Scientist: The starting design is an 80-residue minibinder against a helix-turn-helix transcriptional regulator from Pseudomonas.

The target sequence is MPAPHACRAPPPLGRGPVARVQALLADRLQDAPDLEEMAALVGVSRFHLLRAFQKETGLSPRQWAMQLRTCRARGLLRAGVPATDVAHALGFADQSHLNRHFRAAYGITPR

The binder starts as PTITERFEELIDLHDEVAAKIAETGDEDIARALEAALPDMEELADYVYNGMDPSGPGAAERKRRYSALIDEQVALMRRLL

Here is the predicted structure of the unmutated complex.
Amino acid sequence: MPAPHACRAPPPLGRGPVARVQALLADRLQDAPDLEEMAALVGVSRFHLLRAFQKETGLSPRQWAMQLRTCRARGLLRAGVPATDVAHALGFADQSHLNRHFRAAYGITPR
Amino acid sequence: PTITERFEELIDLHDEVAAKIAETGDEDIARALEAALPDMEELADYVYNGMDPSGPGAAERKRRYSALIDEQVALMRRLL
């Protein structure tokens, strides 16, 4: 995949508040925290968190979490997990929601 | 400058006001800064969780939030 935004493994976690939020997001892909909860975890306002997260990752927390979900979805699908189960396990609303994001990331629908 | 760049400048001004509050203890400025927080958070949501750049109302949303940035910059400069 030539696009730099293709859903590959996300960049390594940094240090400090952004890393703590990334860890929370990675741990709760099925039931993602909202921005207020993430900001409270690290003791900053929502706008400071969003700025810091954009600066370190180039993405919003939501975009970063979706990128991680689609990367993990690829792994589960390769392992033979049915797409409906993958969508549930990773917090997609349904298989169609998974297909849409997977296609955006990889250019094909999952099997 | 882009709306994102303008908002980041606004965040820097906000932080300058916060530093002034910490140094002076001025409670009137502290109340004004706290009252601005909902607008700052709405702007951040627009700028960084940014949404539907081409959907219905996108141009109007951009004008609204651009104007809100200008208002907040003016407010922060008055508080400094």
């Amino acid at each position: 995949m030539p696009a730099p935004h293709a859903c590959r493994a996300p960049p390594p976690l940094g240090r400090g508040p952004v890393a703590r939020v990334q860890a929370l997001l990675a741990d709760r892909l099925q039931d993602a925290p909202d921005l207020e909860e993430m900001a409270a975890l690290v003791g900053v306002s929502r706008f400071h968190l969003l700025r810091a997260f954009q600066k370190e990752t180039g993405l919003s927390p939501r975009q970063w979490a979706m990128q991680l979900r689609t990367c993990r979805a690829r792994g589960l699908l390769r392992a033979g997990v049915p797409a409906t189960d993958v969508a549930h396990a990773l917090g997609f609303a349904d298989q169609s929601h998974l297909n849409r994001h997977f296609r955006a990331a990889y250019g094909i629908t999952p099997r | 400058p882009t709306i994102t760049e303008r908002f980041e400048e606004l965040i820097d001004l906000h932080d300058e006001v916060a530093a002034k509050i910490a140094e002076t203890g001025d409670e009137d400025i502290a109340r004004a800064l706290e009252a601005a927080l909902p607008d700052m958070e709405e702007l951040a949501d627009y700028v960084y969780n940014g949404m539907d750049p081409s959907g219905p109302g996108a141009a109007e949303r951009k004008r609204r939030y651009s104007a809100l940035i200008d208002e907040q910059v003016a407010l922060m400069r008055r508080l400094l």

How does it sit?

Colleague: Its first two helices meet a largely helical patch. Binder residues Ile11, His14, Leu37, Met40 and Ala44 surround the target's Phe47, and Tyr48 lies against target Leu50, Arg51 and Gln54. The binder's Asp12 and Glu41 form salt bridges with target Arg51 and Arg46 respectively, while Asp15 hydrogen-bonds to target His48. All structures and effects on binding here are computed, not measured.

Scientist: What happens with Glu41 to Gln and Tyr48 to Gly, in the binder's second helix?

Colleague: The pair is expected to reduce affinity, and the model finds no reliable placement. Gln lacks the charge that paired with target Arg46, and Gly removes the ring covering target Leu50, Arg51 and Gln54. Either could matter, and the start remains our working design.

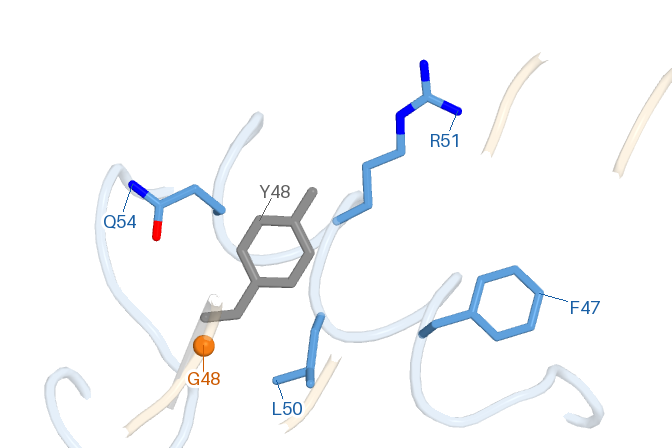
Tyr48 to Gly overlaid on the earlier pose near target Phe47, Leu50, Arg51 and Gln54, with the old side chain gray, the new orange and target residues blue. In every panel, a dashed line is a polar contact in that particular model; the text follows the consensus of the predictions, so the two can differ.

Scientist: And His14 to Met with Asp15 to Asn, in the first helix?

Colleague: A predicted loss, with an uncertain pose. Met replaces a ring resting on target Phe47. Asn can still hydrogen-bond, but may be a poorer partner for target His48 than charged Asp.

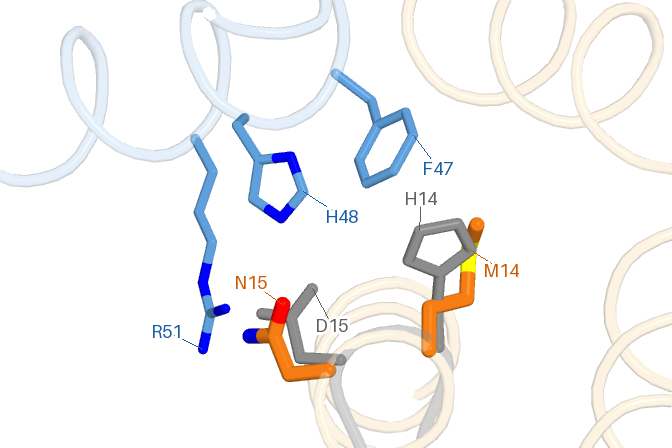
His14 to Met and Asp15 to Asn overlaid on the earlier pose, near target Phe47, His48 and Arg51.

Scientist: How about Ile11 to Val with Leu37 to Lys?

Colleague: That design is less likely to bind, by the model, which cannot place it with confidence. Both original side chains touched target Phe47, and Ile11 also met Arg51. Shortening one and charging the other may weaken the nonpolar cover over that ring.

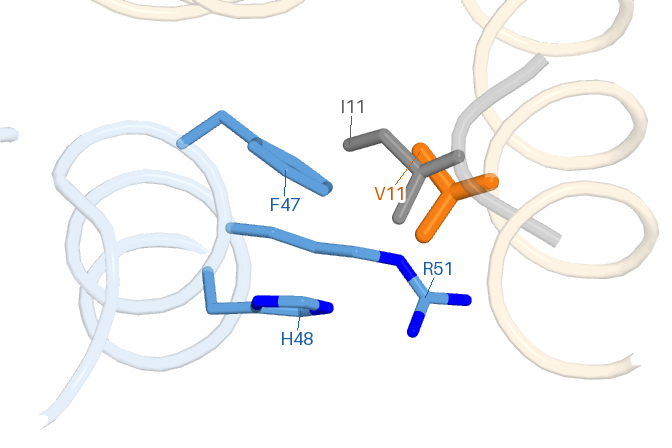
Ile11 to Val, with target Phe47, His48 and Arg51.

Scientist: Suppose Ile11 to His comes with Ala44 to Val?

Colleague: Predicted affinity falls, and no dependable pose emerges. His brings polarity to a nonpolar contact with target Phe47, while branched Val may crowd that ring where Ala fitted.

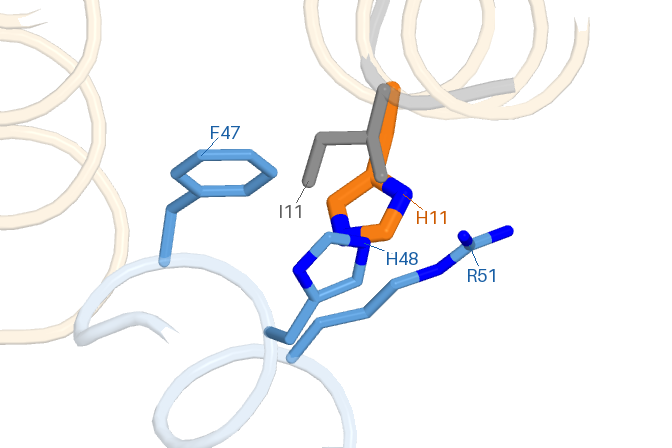
Ile11 to His overlaid on the earlier pose, beside target Phe47, His48 and Arg51.

Scientist: What about Ile11 to Gln and, in the second helix, Asn49 to Trp?

Colleague: This is a predicted loss, with the docking unresolved. Gln may replace Ile poorly against target Phe47. Asn49 only grazed target Leu35, Leu50, Ser60 and Arg62, but there may be too little room for Trp.

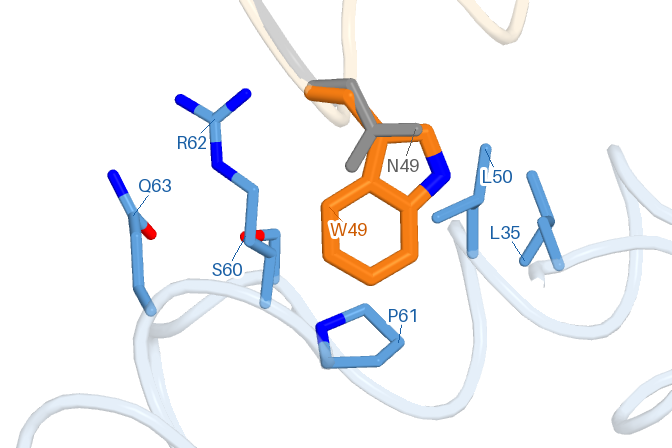
Asn49 to Trp overlaid on the earlier pose, near target Leu35, Leu50, Ser60 and Arg62.

Scientist: And Phe7 to Trp, in the first helix, with Tyr48 to Ala?

Colleague: Expected affinity is about the same. Phe7 only brushed target Phe47, whereas Trp lies against Phe47 and Leu50 and hydrogen-bonds to Gln54, perhaps standing in for the binder's missing Tyr. The pose shifts: Ala48 meets target Leu35, Asp15 trades target His48's hydrogen bond for a salt bridge to Lys55, and Glu41 reaches target Ser45. Ile11 leaves target Phe47, and Asp12 loses its salt bridge. We keep the starting design.

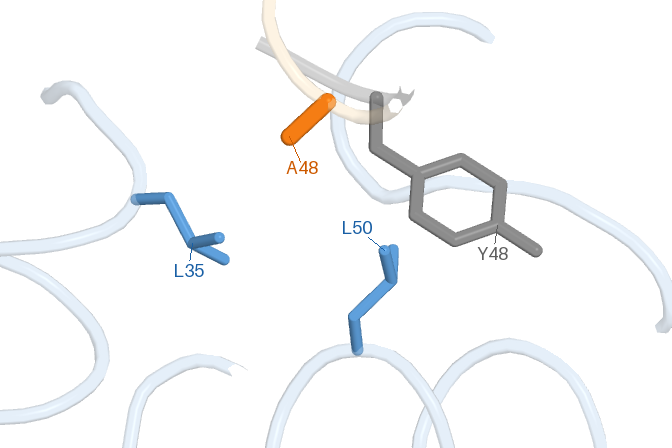
Tyr48 to Ala, with the old binder overlaid on the new pose, near target Leu35 and Leu50.

Scientist: What do Phe7 to Met and Leu37 to Arg do?

Colleague: They are expected to enhance affinity. Met7 has no lasting target contact, and Arg37 gives up Leu's contact with target Phe47, only skimming Ser45. Those changes don't explain the result, though a new salt bridge from binder Glu8 to target Arg51 may contribute. This becomes the working design.

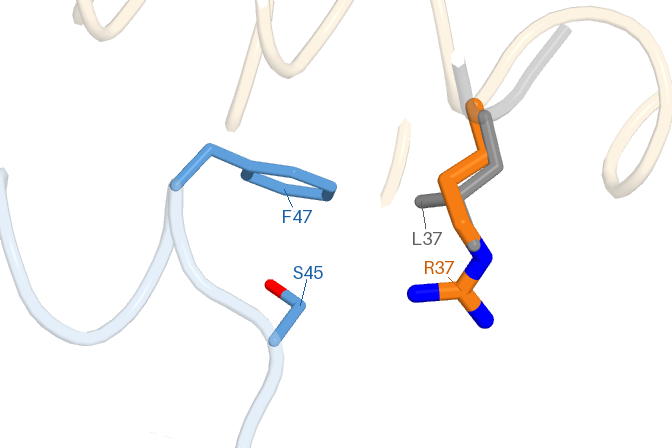
Leu37 to Arg, with target Ser45 and Phe47.

Scientist: What of Asp28 to Glu in the second helix and Val73 to Met in the third?

Colleague: The prediction is essentially unchanged. Neither position holds a contact with the target before or after, and each keeps its chemical character. Neither mutation is carried forward.

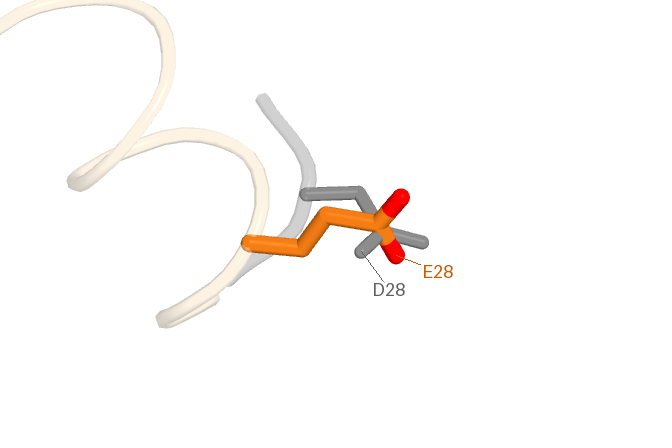
Asp28 to Glu, with no target residue near enough to draw.

Scientist: How does His14 to Thr with Glu41 to Trp fare?

Colleague: It brings a large predicted loss and no trustworthy pose. Thr offers target Phe47 less surface than His did, and Trp puts neutral bulk where an acid paired with target Arg46.

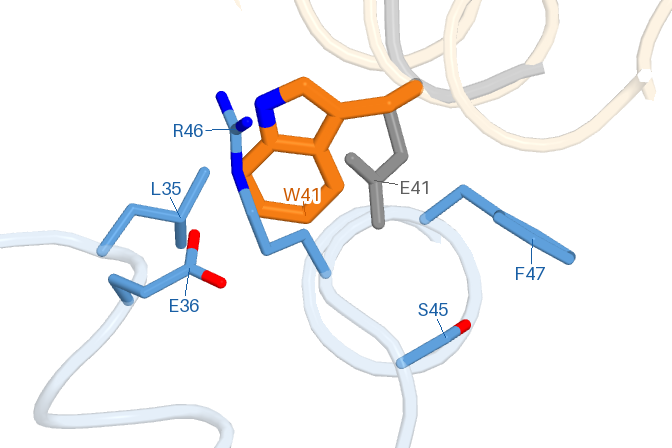
Glu41 to Trp overlaid on the earlier pose, near target Glu36, Ser45, Arg46 and Phe47.

Scientist: And Glu8 to Asp, in the first helix, with Glu41 to Arg?

Colleague: That is far less likely to bind, by the model, and its placement is doubtful. Asp has less reach toward target Arg51 and Lys55, both partners of Glu8. Arg41 would face target Arg46 with a like charge, plausibly turning attraction into repulsion.

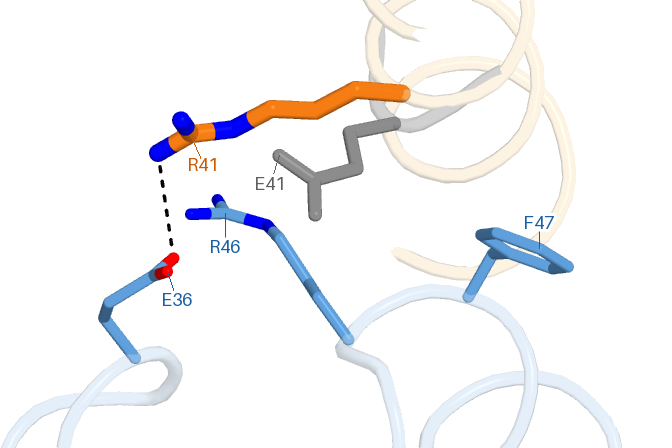
Glu41 to Arg, with target Glu36, Arg46 and Phe47.

Scientist: What about His14 to Ile and Asp15 to His?

Colleague: Expected affinity drops sharply, and the model settles on no clear arrangement. Ile changes the shape offered to target Phe47, and His replaces the acid bonded to target His48. Their separate effects are unknown.

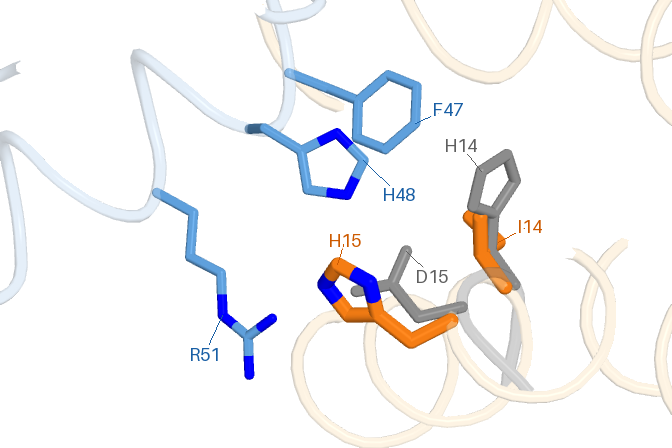
His14 to Ile and Asp15 to His overlaid on the earlier pose, near target Phe47, His48 and Arg51.

Scientist: And Asn49 to Asp on its own?

Colleague: A predicted gain. In the working design, Asn touched target Leu50 and made a backbone hydrogen bond with Arg62. Asp instead sits against target Ser60, hydrogen-bonds to it and forms a salt bridge with Arg62. Adding negative charge at nearly the same size seems to suit this spot, even though binder Glu41 now lies near the like-charged target Glu36. We keep Asp49.

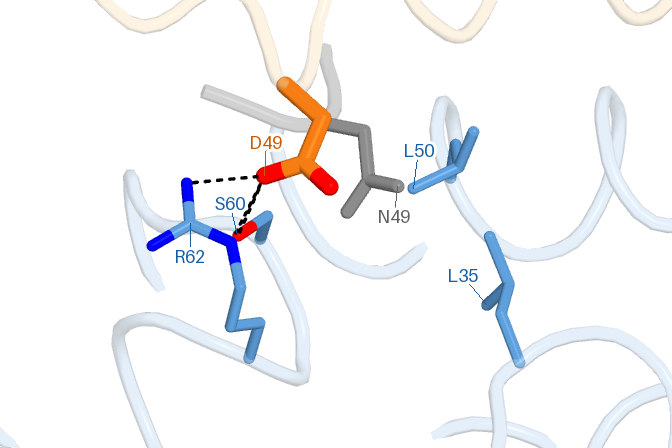
Asn49 to Asp, with target Leu35, Leu50, Ser60 and Arg62.

Scientist: What follows from Glu41 to Val and, a helical turn along, Asp45 to Asn?

Colleague: They are expected to reduce affinity greatly, and the pose becomes unreliable. Both acids formed salt bridges with target Arg46. Neutralizing them together probably leaves it without a charged partner.

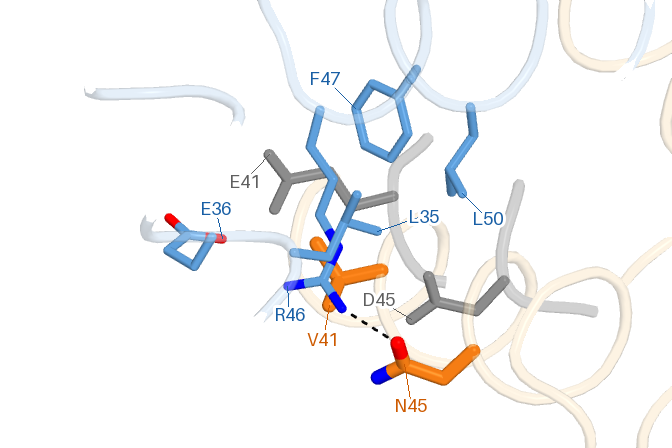
Glu41 to Val and Asp45 to Asn, near target Leu35, Glu36, Arg46, Phe47 and Leu50.

Scientist: And Asp49 to Tyr alone?

Colleague: The model makes binding much less likely and offers no firm placement. Tyr cannot make Asp's salt bridge to target Arg62, and its ring may be too large beside Ser60. A small acid looks better suited than either an amide or an aromatic.

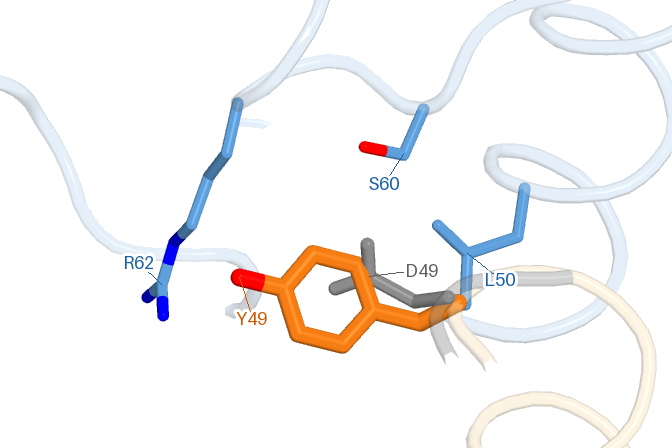
Asp49 to Tyr, with target Leu50, Ser60 and Arg62.

Scientist: How about Glu41 to Asp, with Pro53 to Asp in the loop after the second helix?

Colleague: Predicted affinity rises. Asp41 still rests on target Arg46 near Glu36, but trades the salt bridge for a hydrogen bond to the backbone of Phe47. Binder Ala44 also gains contact with target Leu50. The shorter acid may allow a closer fit, though Asp53 could help indirectly despite staying clear of the target, as Pro did. Both join the working design.

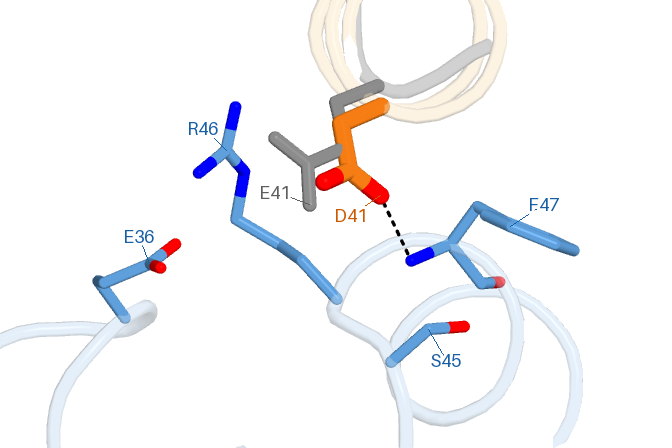
Glu41 to Asp, with target Glu36, Ser45, Arg46 and Phe47.

Scientist: What about Glu8 to Asn, with Lys62 to Arg in the binder's third helix?

Colleague: The predicted loss is large. Asn8 gives up the salt bridges to target Arg51 and Lys55 and only grazes Arg51. Binder Asp15 loses its packing against target His48 and a salt bridge it had acquired with Arg51, although Asp49 now leans on target Arg62. The binder's position 62 stays off the target throughout. The first helix's hold appears looser, but the cause isn't isolated.

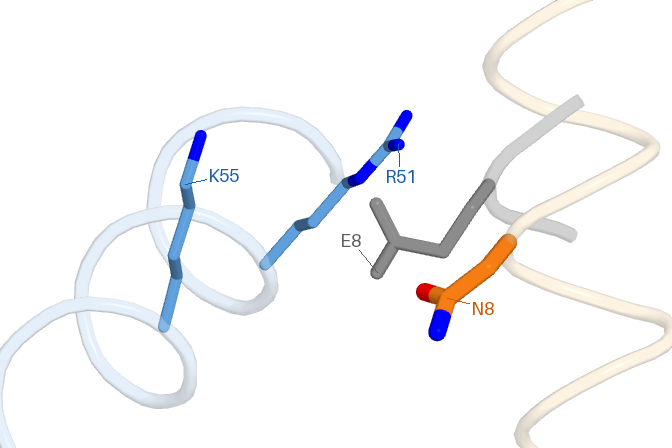
Glu8 to Asn, with target Arg51 and Lys55.

Scientist: And Asp15 to Asn, with Met51 to Leu in the binder's loop?

Colleague: This design is much less likely to bind, by the model, with no convincing pose. Asp15 engaged target His48 and Arg51, and Asn cannot keep the salt bridge. Met51 only brushed target Arg62, so I suspect the lost charge, without being able to clear Leu.

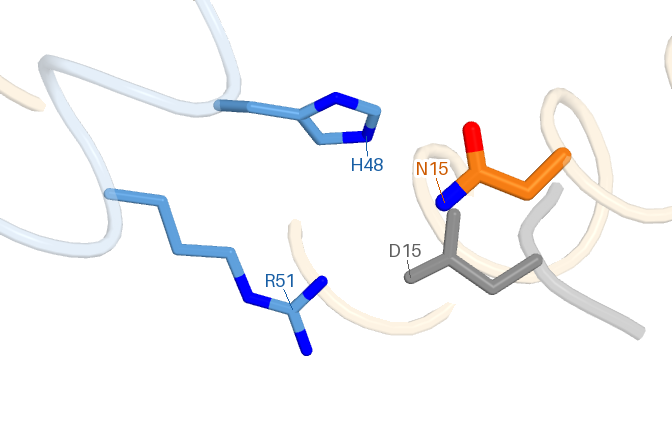
Asp15 to Asn, with target His48 and Arg51.

Scientist: What happens with Glu8 to Asn and Asp45 to Leu?

Colleague: The combination is expected to enhance affinity. Leu45 exchanges a salt bridge to target Arg46 for nonpolar contact with Leu35 and Leu50, and binder Asp41 is no longer close to target Glu36. Asn8 again loses its salt bridges, but now lies against target Arg51 with a backbone hydrogen bond. Since Asn8 also appeared in a predicted loss, Leu45 is the likelier source of the gain, though it was never tested alone. Both are kept.

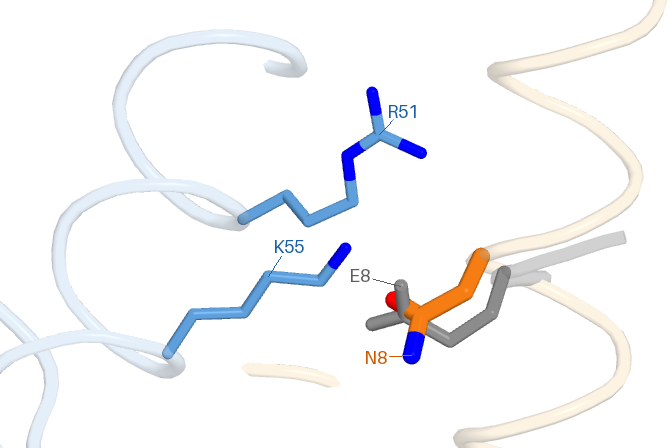
Glu8 to Asn, with target Arg51 and Lys55.

Scientist: Which design comes out best overall?

Colleague: That one, with a confidently modelled interface and a large predicted gain over the start. It carries Phe7 to Met, Glu8 to Asn, Leu37 to Arg, Glu41 to Asp, Asp45 to Leu, Asn49 to Asp and Pro53 to Asp.

Its sequence is PTITERMNELIDLHDEVAAKIAETGDEDIARALEAARPDMDELALYVYDGMDDSGPGAAERKRRYSALIDEQVALMRRLL

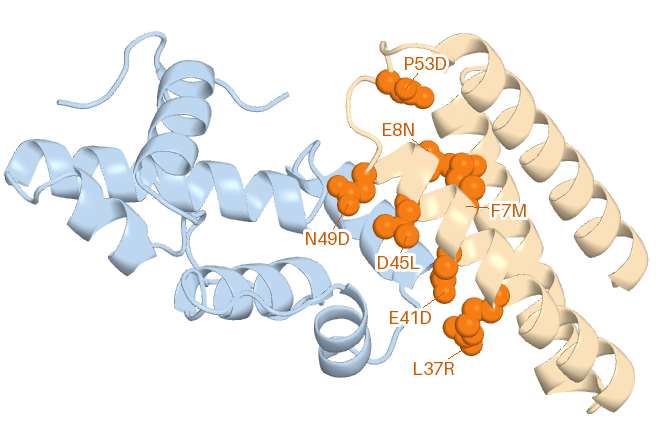
The whole final complex, with the target pale blue, the binder pale orange and side chains that differ from the start as orange spheres.

Scientist: So what does this target want from a binder?

Colleague: The predictions favor close packing bordered by acids. The binder's Ile11, His14, Met40 and small Ala44 enclose target Phe47. Nonpolar Leu45 covers target Leu35 and Leu50, and aromatic Tyr48 spans target Leu50, Arg51 and Gln54.

Around these, the binder's Asp12 and Asp15 pair with target Arg51, and Asp15 also bonds to His48. Asp41 meets the backbone of target Phe47 and, in the final model, again forms a salt bridge with Arg46. Asp49 engages target Ser60 and Arg62. Binder positions 8 and 45 can go uncharged, at least as Asn and Leu together.

The predictions argue against bulky aromatics at binder position 49, losing the acid at 15 or 41, and replacing Ile11 or His14. Only the warning about position 49 rests on a single mutation; the others come from paired changes and are less certain.